# Side-chain swaps in a minibinder against Ligilactobacillus dUTPase

The surface this binder covers on Ligilactobacillus dUTPase has two parts: a helix near the N-terminus that presents lysine and arginine, and a neighbouring stretch of helix and loop that exposes valine, tyrosine and leucine. The binder, 83 residues long, lays two helices across them. All structures and changes in binding described here come from calculation, not experiment.

Target sequence: MDITKLAKIQRQIATKDSFQNLTREKDELVYSELSIAVAELFNKVGRADETICLKAYCKALTAFLGVANAKKWVYLLLLTPEQEEKLASKWRSRSEATVYLTLQQQILKAHLERRNEYLVRAWNIFIKFGLTDLKYSPEMIENCFIDLYMRKS

Starting binder: HMTPAERGRARERERLMREIMNALERLRAIIMRGDGQEYADLADELVDIYGMLLDGPKPAELEAARAGLDRFAAAMEEYRRRQ

Structure prediction before any mutation:
């Protein structure tokens, strides 16, 4: 999955919207959007069909990239094929609720403590969840993301 | 289809993208250890350059990539001397 490409797409979308959403509270906005998108994903997991769930996953992915672009932390979220394989080979989670609560905890810590390592932890949990628990391939995720945001500059 | 010059630029683009990704992995490791916060702007610049190369770059963008990798090399020499 080419995270640099997806981050570029998200940045282009955010630039078009920034004149409508410019505030001194940008950090609060991007982390709030990420927290909401994660909640919306978990509201659909096991309840909505695969197409709806994958779209919600890709919207949460977009929100992660929104934080990374705003903080200039995209380089921390890069994924190699080796890292994708490592994450995909992990054991399935016992509890979706535990995954959700852990994600929200790490996202909030990343904001409150202004520490990039909490965002990286949340990112790894999120990617692993998609690859291992939801059984999405990197190709499925990337193709859905591109289809949702068919924007080119 | 592609001319010899276009194929040459495509091959150089692929090489530069690989080198930039390797550089980013090194910078990430240094920054995550808490050793290299001064290199965060270089890392973000290299992400932007990589993104430009994704679009099938002009000669100026290839030159920007070469220059960015030169700055990375200088940064790593400085970092090594500090250790």
């Amino acid at each position: 999955m080419d995270i640099t490409k997806l981050a570029k797409i998200q940045r282009q979308i955010a630039t078009k919207d920034s004149f409508q959403n410019l505030t001194r509270e940008k950090d609060e906005l991007v982390y709030s959007e990420l927290s909401i998108a994660v909640a919306e994903l978990f509201n659909k997991v096991g309840r909505a069909d695969e197409t709806i769930c994958l779209k919600a996953y890709c919207k949460a992915l977009t929100a992660f990239l929104g934080v990374a672009n705003a903080k200039k932390w995209v380089y921390l979220l890069l994924l190699t094929p080796e890292q994708e394989e490592k994450l995909a080979s992990k054991w399935r989670s016992r509890s979706e609720a535990t995954v959700y609560l852990t994600l929200q905890q790490q996202i909030l810590k990343a904001h409150l403590e202004r520490r990039n390592e909490y965002l990286v932890r949340a990112w790894n949990i999120f990617i692993k969840f998609g690859l291992t628990d939801l059984k999405y391939s990197p190709e499925m995720i990337e193709n859905c993301f591109i289809d949702l945001y068919m924007r080119k500059s | 289809h592609m001319t010899p010059a276009e194929r040459g630029r495509a091959r150089e683009r692929e090489r530069l993208m690989r080198e930039i990704m390797n550089a980013l992995e090194r910078l990430r490791a240094i920054i995550m250890r808490g050793d290299g916060q001064e290199y965060a702007d270089l890392a973000d610049e290299l992400v932007d350059i990589y993104g430009m190369l994704l679009d099938g770059p002009k000669p100026a963008e290839l030159e920007a990539a070469r220059a960015g990798l030169d700055r990375f090399a200088a940064a790593m020499e400085e970092y090594r001397r500090r250790q």

At the start, binder helix 1 covers target Y75, L76 and L78. Helix 2 runs from target K72, V74 and Y75 to the basic patch of K5, K8 and R11. Each step makes one swap in the parent, meaning the best design so far, and is compared with it.

## Step 1: L54F

L54F is predicted to destabilize the complex severely. In the parent, this helix 2 leucine rests against target K5, whereas the variant cannot be placed on the target with confidence. A rigid ring may be a poor fit beside the lysine's hydrocarbon stem. L54 stays.

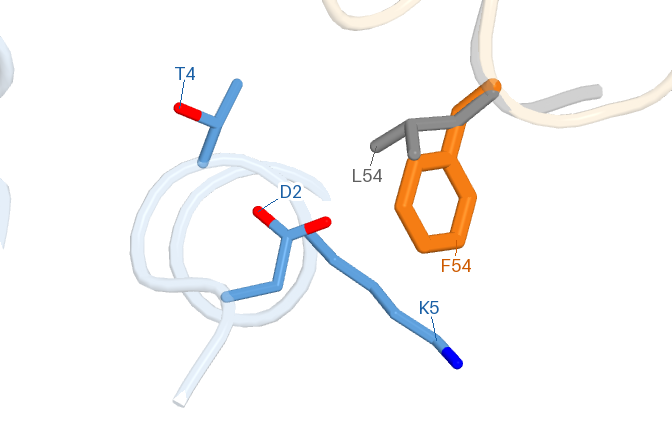
L54F overlaid on the parent's pose near target D2, T4 and K5, with the old side chain gray, the new one orange and target residues blue. Only one of the repeated predictions is pictured each time, with dashes for its possible hydrogen bonds; the description keeps to bonds found in a majority of the models.

## Step 2: D55N

With D55N, computed binding goes down sharply. The helix 2 aspartate forms a salt bridge with target K8. Asparagine has nearly the same shape but no charge, and the variant has no reliable binding mode. Loss of the ion pair probably contributes, and the parent keeps D55.

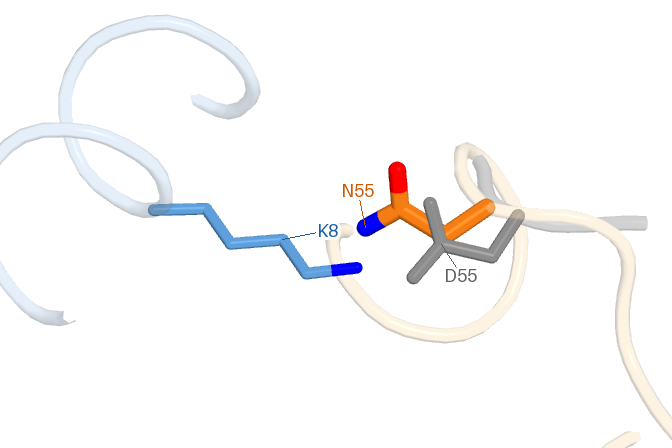
D55N overlaid on the parent's pose beside target K8.

## Step 3: V47Y

V47Y underperforms in silico by a wide margin and is dropped. The valine, on helix 2, nestles against target V74 and Y75; with tyrosine, no convincing complex emerges. The likely reason is that a space suited to a short, branched side chain cannot take a phenol ring.

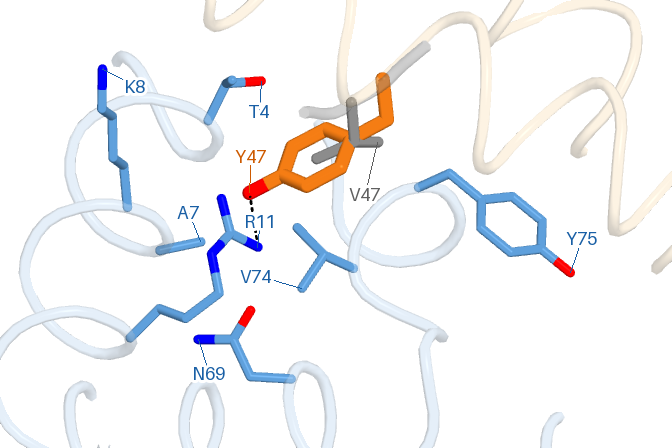
V47Y among target residues including R11, V74 and Y75.

## Step 4: E25Y

The modelled interface improves greatly with E25Y. The glutamate on helix 1 only grazes target T80, while tyrosine lies against both L78 and T80. A broad ring can cover the nonpolar surface of this loop as a carboxylate cannot, which plausibly accounts for the gain. This variant becomes the parent.

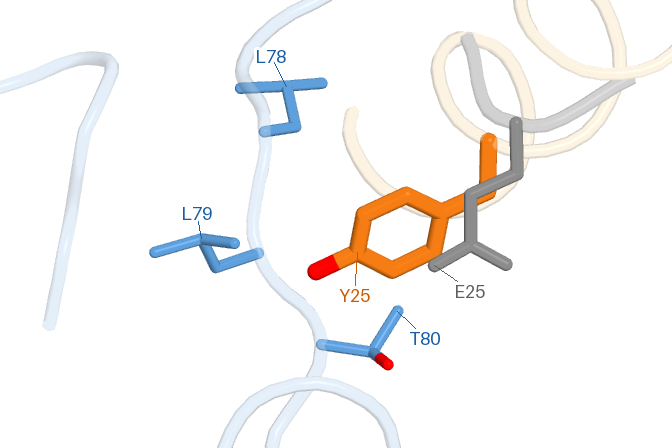
E25Y beside target L78, L79 and T80.

## Step 5: L54F

In the parent carrying Y25, L54F is strongly disfavored by the calculation. This time the phenylalanine is seen touching target K5, as leucine does, while binder R28 loses its contact with target Y75. The ring may shift how the binder sits, but these contacts do not explain so large a penalty. Leucine is retained.

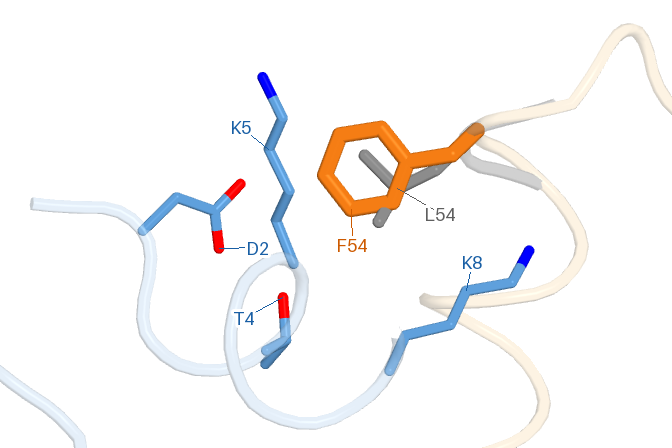
L54F with target D2, T4, K5 and K8.

## Step 6: A43L

A43L sends computed binding steeply down. The alanine's methyl group on helix 2 meets target Y75, and the leucine variant finds no dependable placement. The helix seems to pass too close to the tyrosine to leave room for more atoms, so A43 stays.

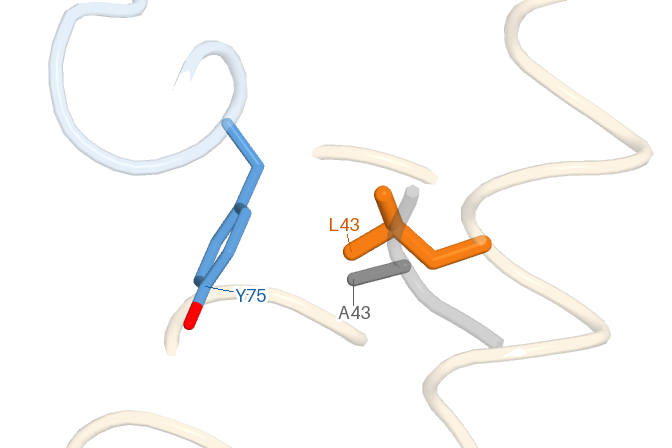
A43L next to target Y75.

## Step 7: V47W

V47W is predicted to destabilize the complex greatly and is set aside. Valine's fit against target V74 and Y75 gives way to an uncertain arrangement of the two chains. As with tyrosine here, excess bulk is the simplest reading.

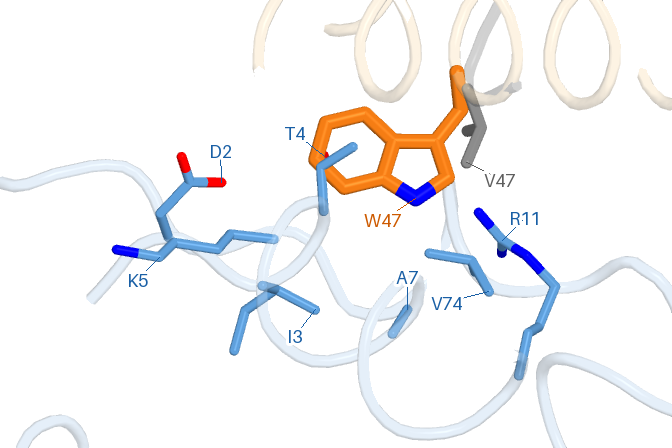
V47W superimposed on the parent's pose, with target residues including T4, A7, R11 and V74.

## Step 8: R28E

The calculation heavily disfavors R28E. In the parent, this helix 1 arginine lies along target Y75 and L76 and hydrogen bonds to Q83 and the backbone of L78. The glutamate variant yields no trustworthy complex. Glutamate is shorter, oppositely charged and unable to donate hydrogen bonds to backbone carbonyls, any of which could matter. The parent is unchanged.

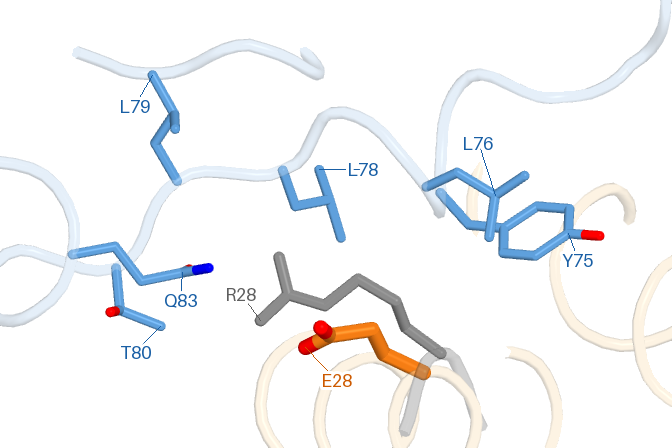
R28E laid onto the parent's pose, with target residues including Y75, L76, L78 and Q83.

## Step 9: D55E

D55E underperforms the parent in silico. Glutamate keeps the salt bridge to target K8, leans on that lysine and adds a hydrogen bond to target Q12, but the backbone of binder G51 loses its hydrogen bond to K8. The extra methylene may hold the lysine in a less useful position, so added contacts need not mean a better design. D55 remains.

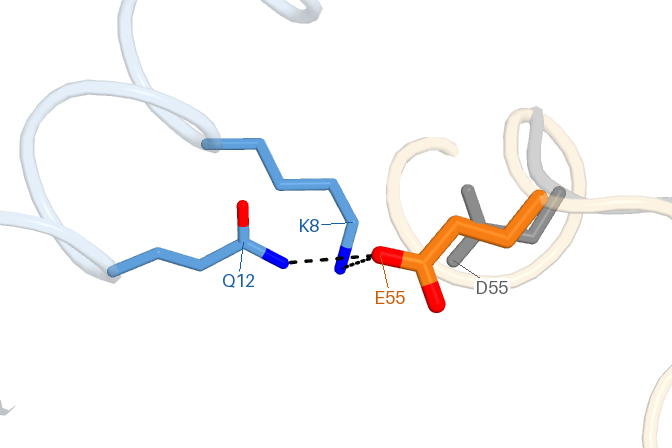
D55E with target K8 and Q12.

## Step 10: A43W

With A43W, the modelled interface deteriorates drastically. Where alanine tucks against target Y75, tryptophan leaves the binder without a well-defined position. Like the leucine result, this suggests very little space, and the swap is discarded.

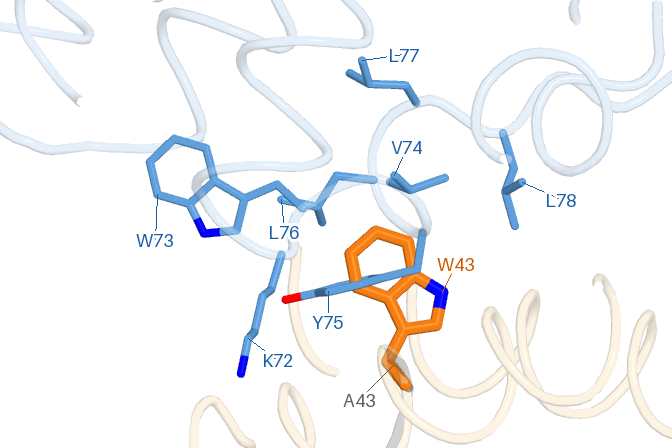
A43W overlaid on the parent's pose, with target K72 through L78.

## Step 11: V47F

Computed binding falls a long way with V47F. No credible docked structure replaces the one in which valine meets target V74 and Y75. Phenylalanine lacks tyrosine's hydroxyl, so the common problem appears to be ring size more than polarity. V47 is kept.

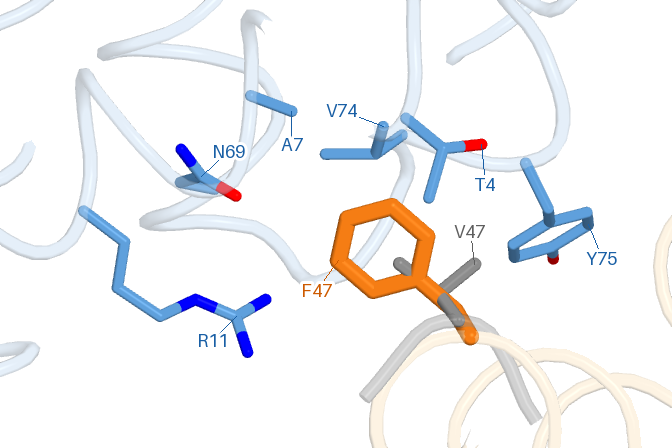
V47F surrounded by target T4, A7, R11, N69, V74 and Y75.

## Step 12: A43S

A43S is strongly disfavored by the calculation. Serine still touches target Y75, while binder R28 trades its packing against Y75 for target L78. Even a small hydroxyl may be costly when pressed against a ring without a hydrogen-bond partner. Position 43 seems to need a side chain both tiny and nonpolar, and it stays alanine.

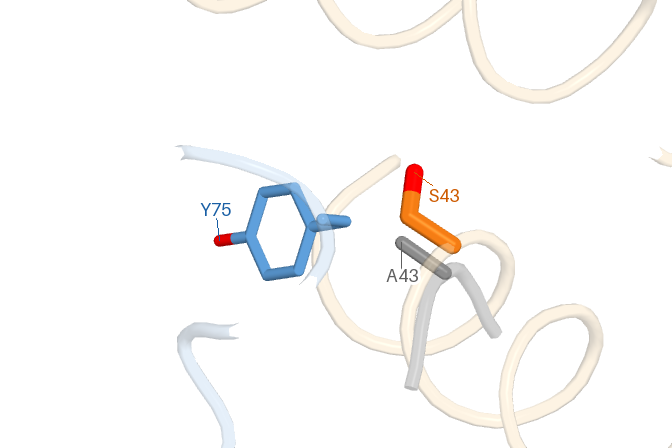
A43S beside target Y75.

## Step 13: D55S

D55S is predicted to destabilize the complex and is not kept. The salt bridge to target K8 becomes a hydrogen bond from a neutral hydroxyl. Together, the swaps here suggest that both charge and reach matter. Why serine costs less than asparagine is unclear, and the two are made in different parents.

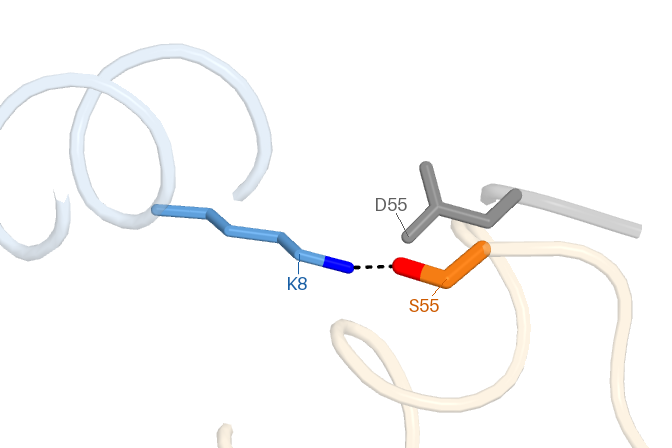
D55S next to target K8.

## Step 14: R28K

R28K outperforms the parent in silico. Lysine gives up arginine's contacts with target Y75 and Q83, stays against L76, and hydrogen bonds to the backbone of both L76 and L78, where arginine bonds only to the latter. Its compact ammonium group may fit better between these carbonyls while preserving the positive charge. K28 is carried forward with Y25.

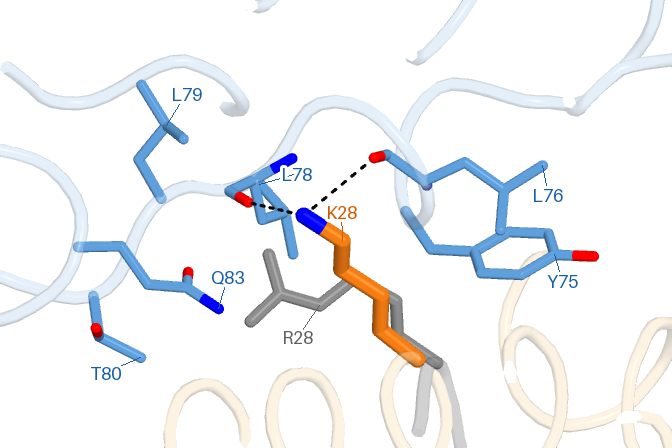
R28K with target residues including Y75, L76, L78 and Q83.

## Step 15: D44N

Computed binding goes up with D44N. The helix 2 aspartate simply rests against target K72, without a salt bridge. Asparagine keeps that contact, hydrogen bonds to the K72 backbone and also touches target Y75. Its amide supplies a donor that aspartate lacks, a likely source of the gain. N44 joins the parent.

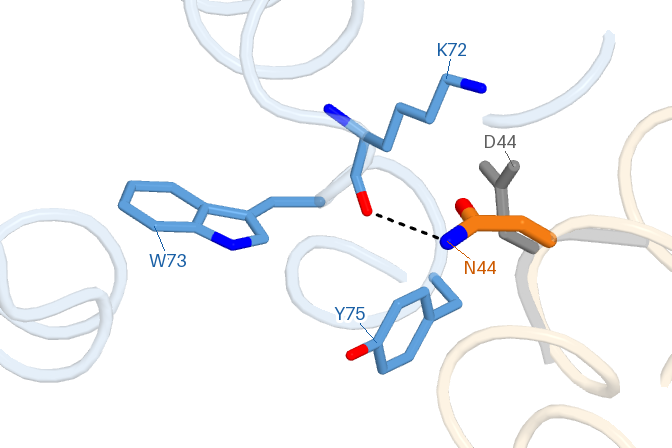
D44N with target K72, W73 and Y75.

## Step 16: V47W

In the E25Y/R28K/D44N parent, V47W makes the modelled interface deteriorate badly. The tryptophan reaches target T4, A7 and R11 and keeps V74, but loses Y75. Elsewhere, binder M32 gains contact with target E117 and binder D48 forms a salt bridge with target R11, while binder Y50 loses its packing and hydrogen bond with target D2. The ring seems to fit only by disturbing the surrounding interface, and valine stays.

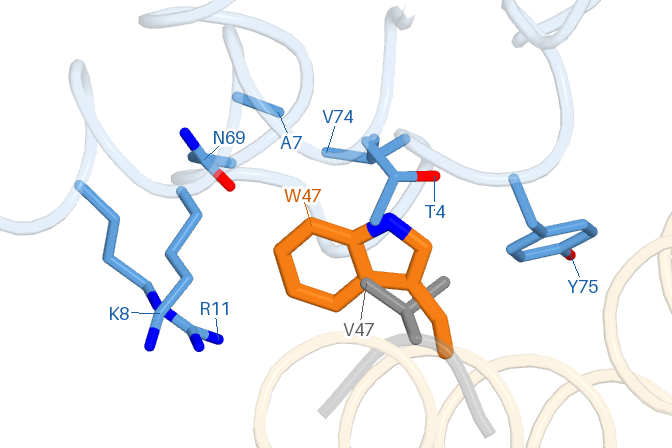
V47W among target residues including T4, A7, R11, V74 and Y75.

## Step 17: G51S

G51S leaves computed binding about level. The glycine on helix 2 hydrogen bonds through its backbone to target K8; serine instead sits against K8 and hydrogen bonds to target R11. The exchange appears to be an even one, and the parent keeps G51.

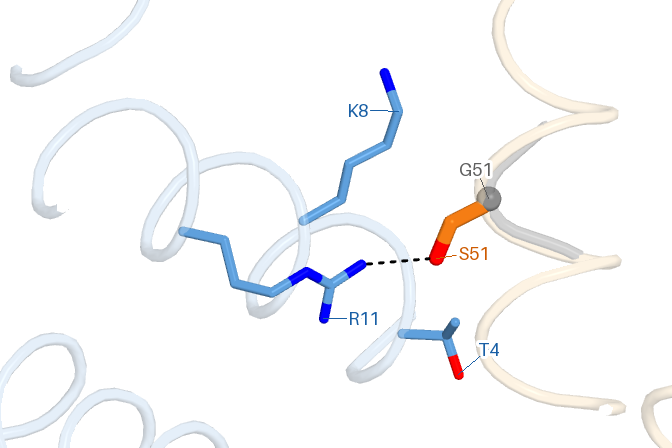
G51S with target T4, K8 and R11.

## Step 18: Y25I

Y25I performs about as well as the parent in silico. The tyrosine by now spans target L78, L79 and T80 and hydrogen bonds to the L79 backbone, whereas isoleucine touches only T80. Binder V47 also loses target Y75, and binder G51 its bond to target K8. The contacts do not explain why these losses cost so little, but an aromatic ring is apparently not essential. Y25 is retained.

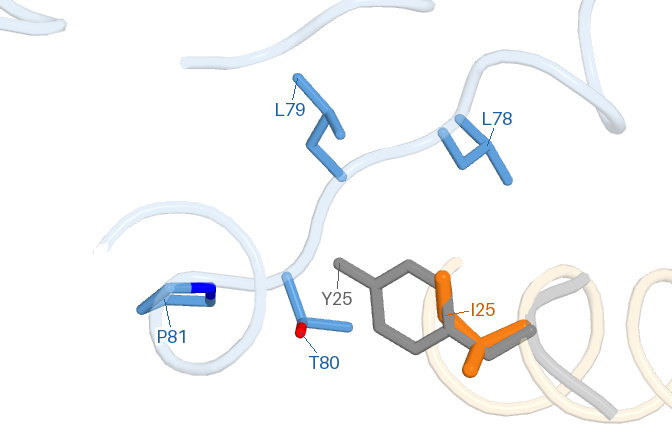
Y25I beside target L78, L79, T80 and P81.

## E25Y/R28K/D44N

The best design overall is E25Y/R28K/D44N. It far outperforms the starting binder in silico, and its interface is predicted with confidence.

Final binder: HMTPAERGRARERERLMREIMNALYRLKAIIMRGDGQEYADLANELVDIYGMLLDGPKPAELEAARAGLDRFAAAMEEYRRRQ

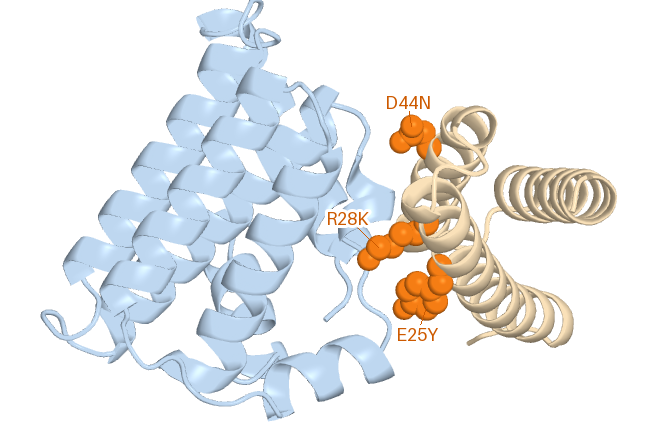
The whole final complex, with the target pale blue, the binder pale orange and the side chains of E25Y/R28K/D44N as orange spheres.

## What this target wants from a binder

Against target V74 and Y75, the predictions favor small nonpolar side chains: alanine at binder position 43 and valine at 47. Beside them, asparagine is preferred to aspartate at 44, where it can donate a hydrogen bond to the backbone of target K72.

Along target L76 to T80, they favor a positively charged donor at binder position 28, lysine ahead of arginine, and a largely hydrophobic residue at 25, where tyrosine and isoleucine do about equally well. Binder M21, L24, I31 and M32 supply further nonpolar contacts from helix 1, though no swap tests them.

At the target's basic helix, the calculation favors aspartate at binder position 55 to pair with target K8, and leucine at 54 against target K5. Position 51 accepts glycine or serine.

The choices the predictions most disfavor are aromatic rings at 47, phenylalanine at 54, added bulk or a hydroxyl at 43, glutamate at 25 or 28, and asparagine at 55. Glutamate or serine at 55 carries a smaller but clear computed cost.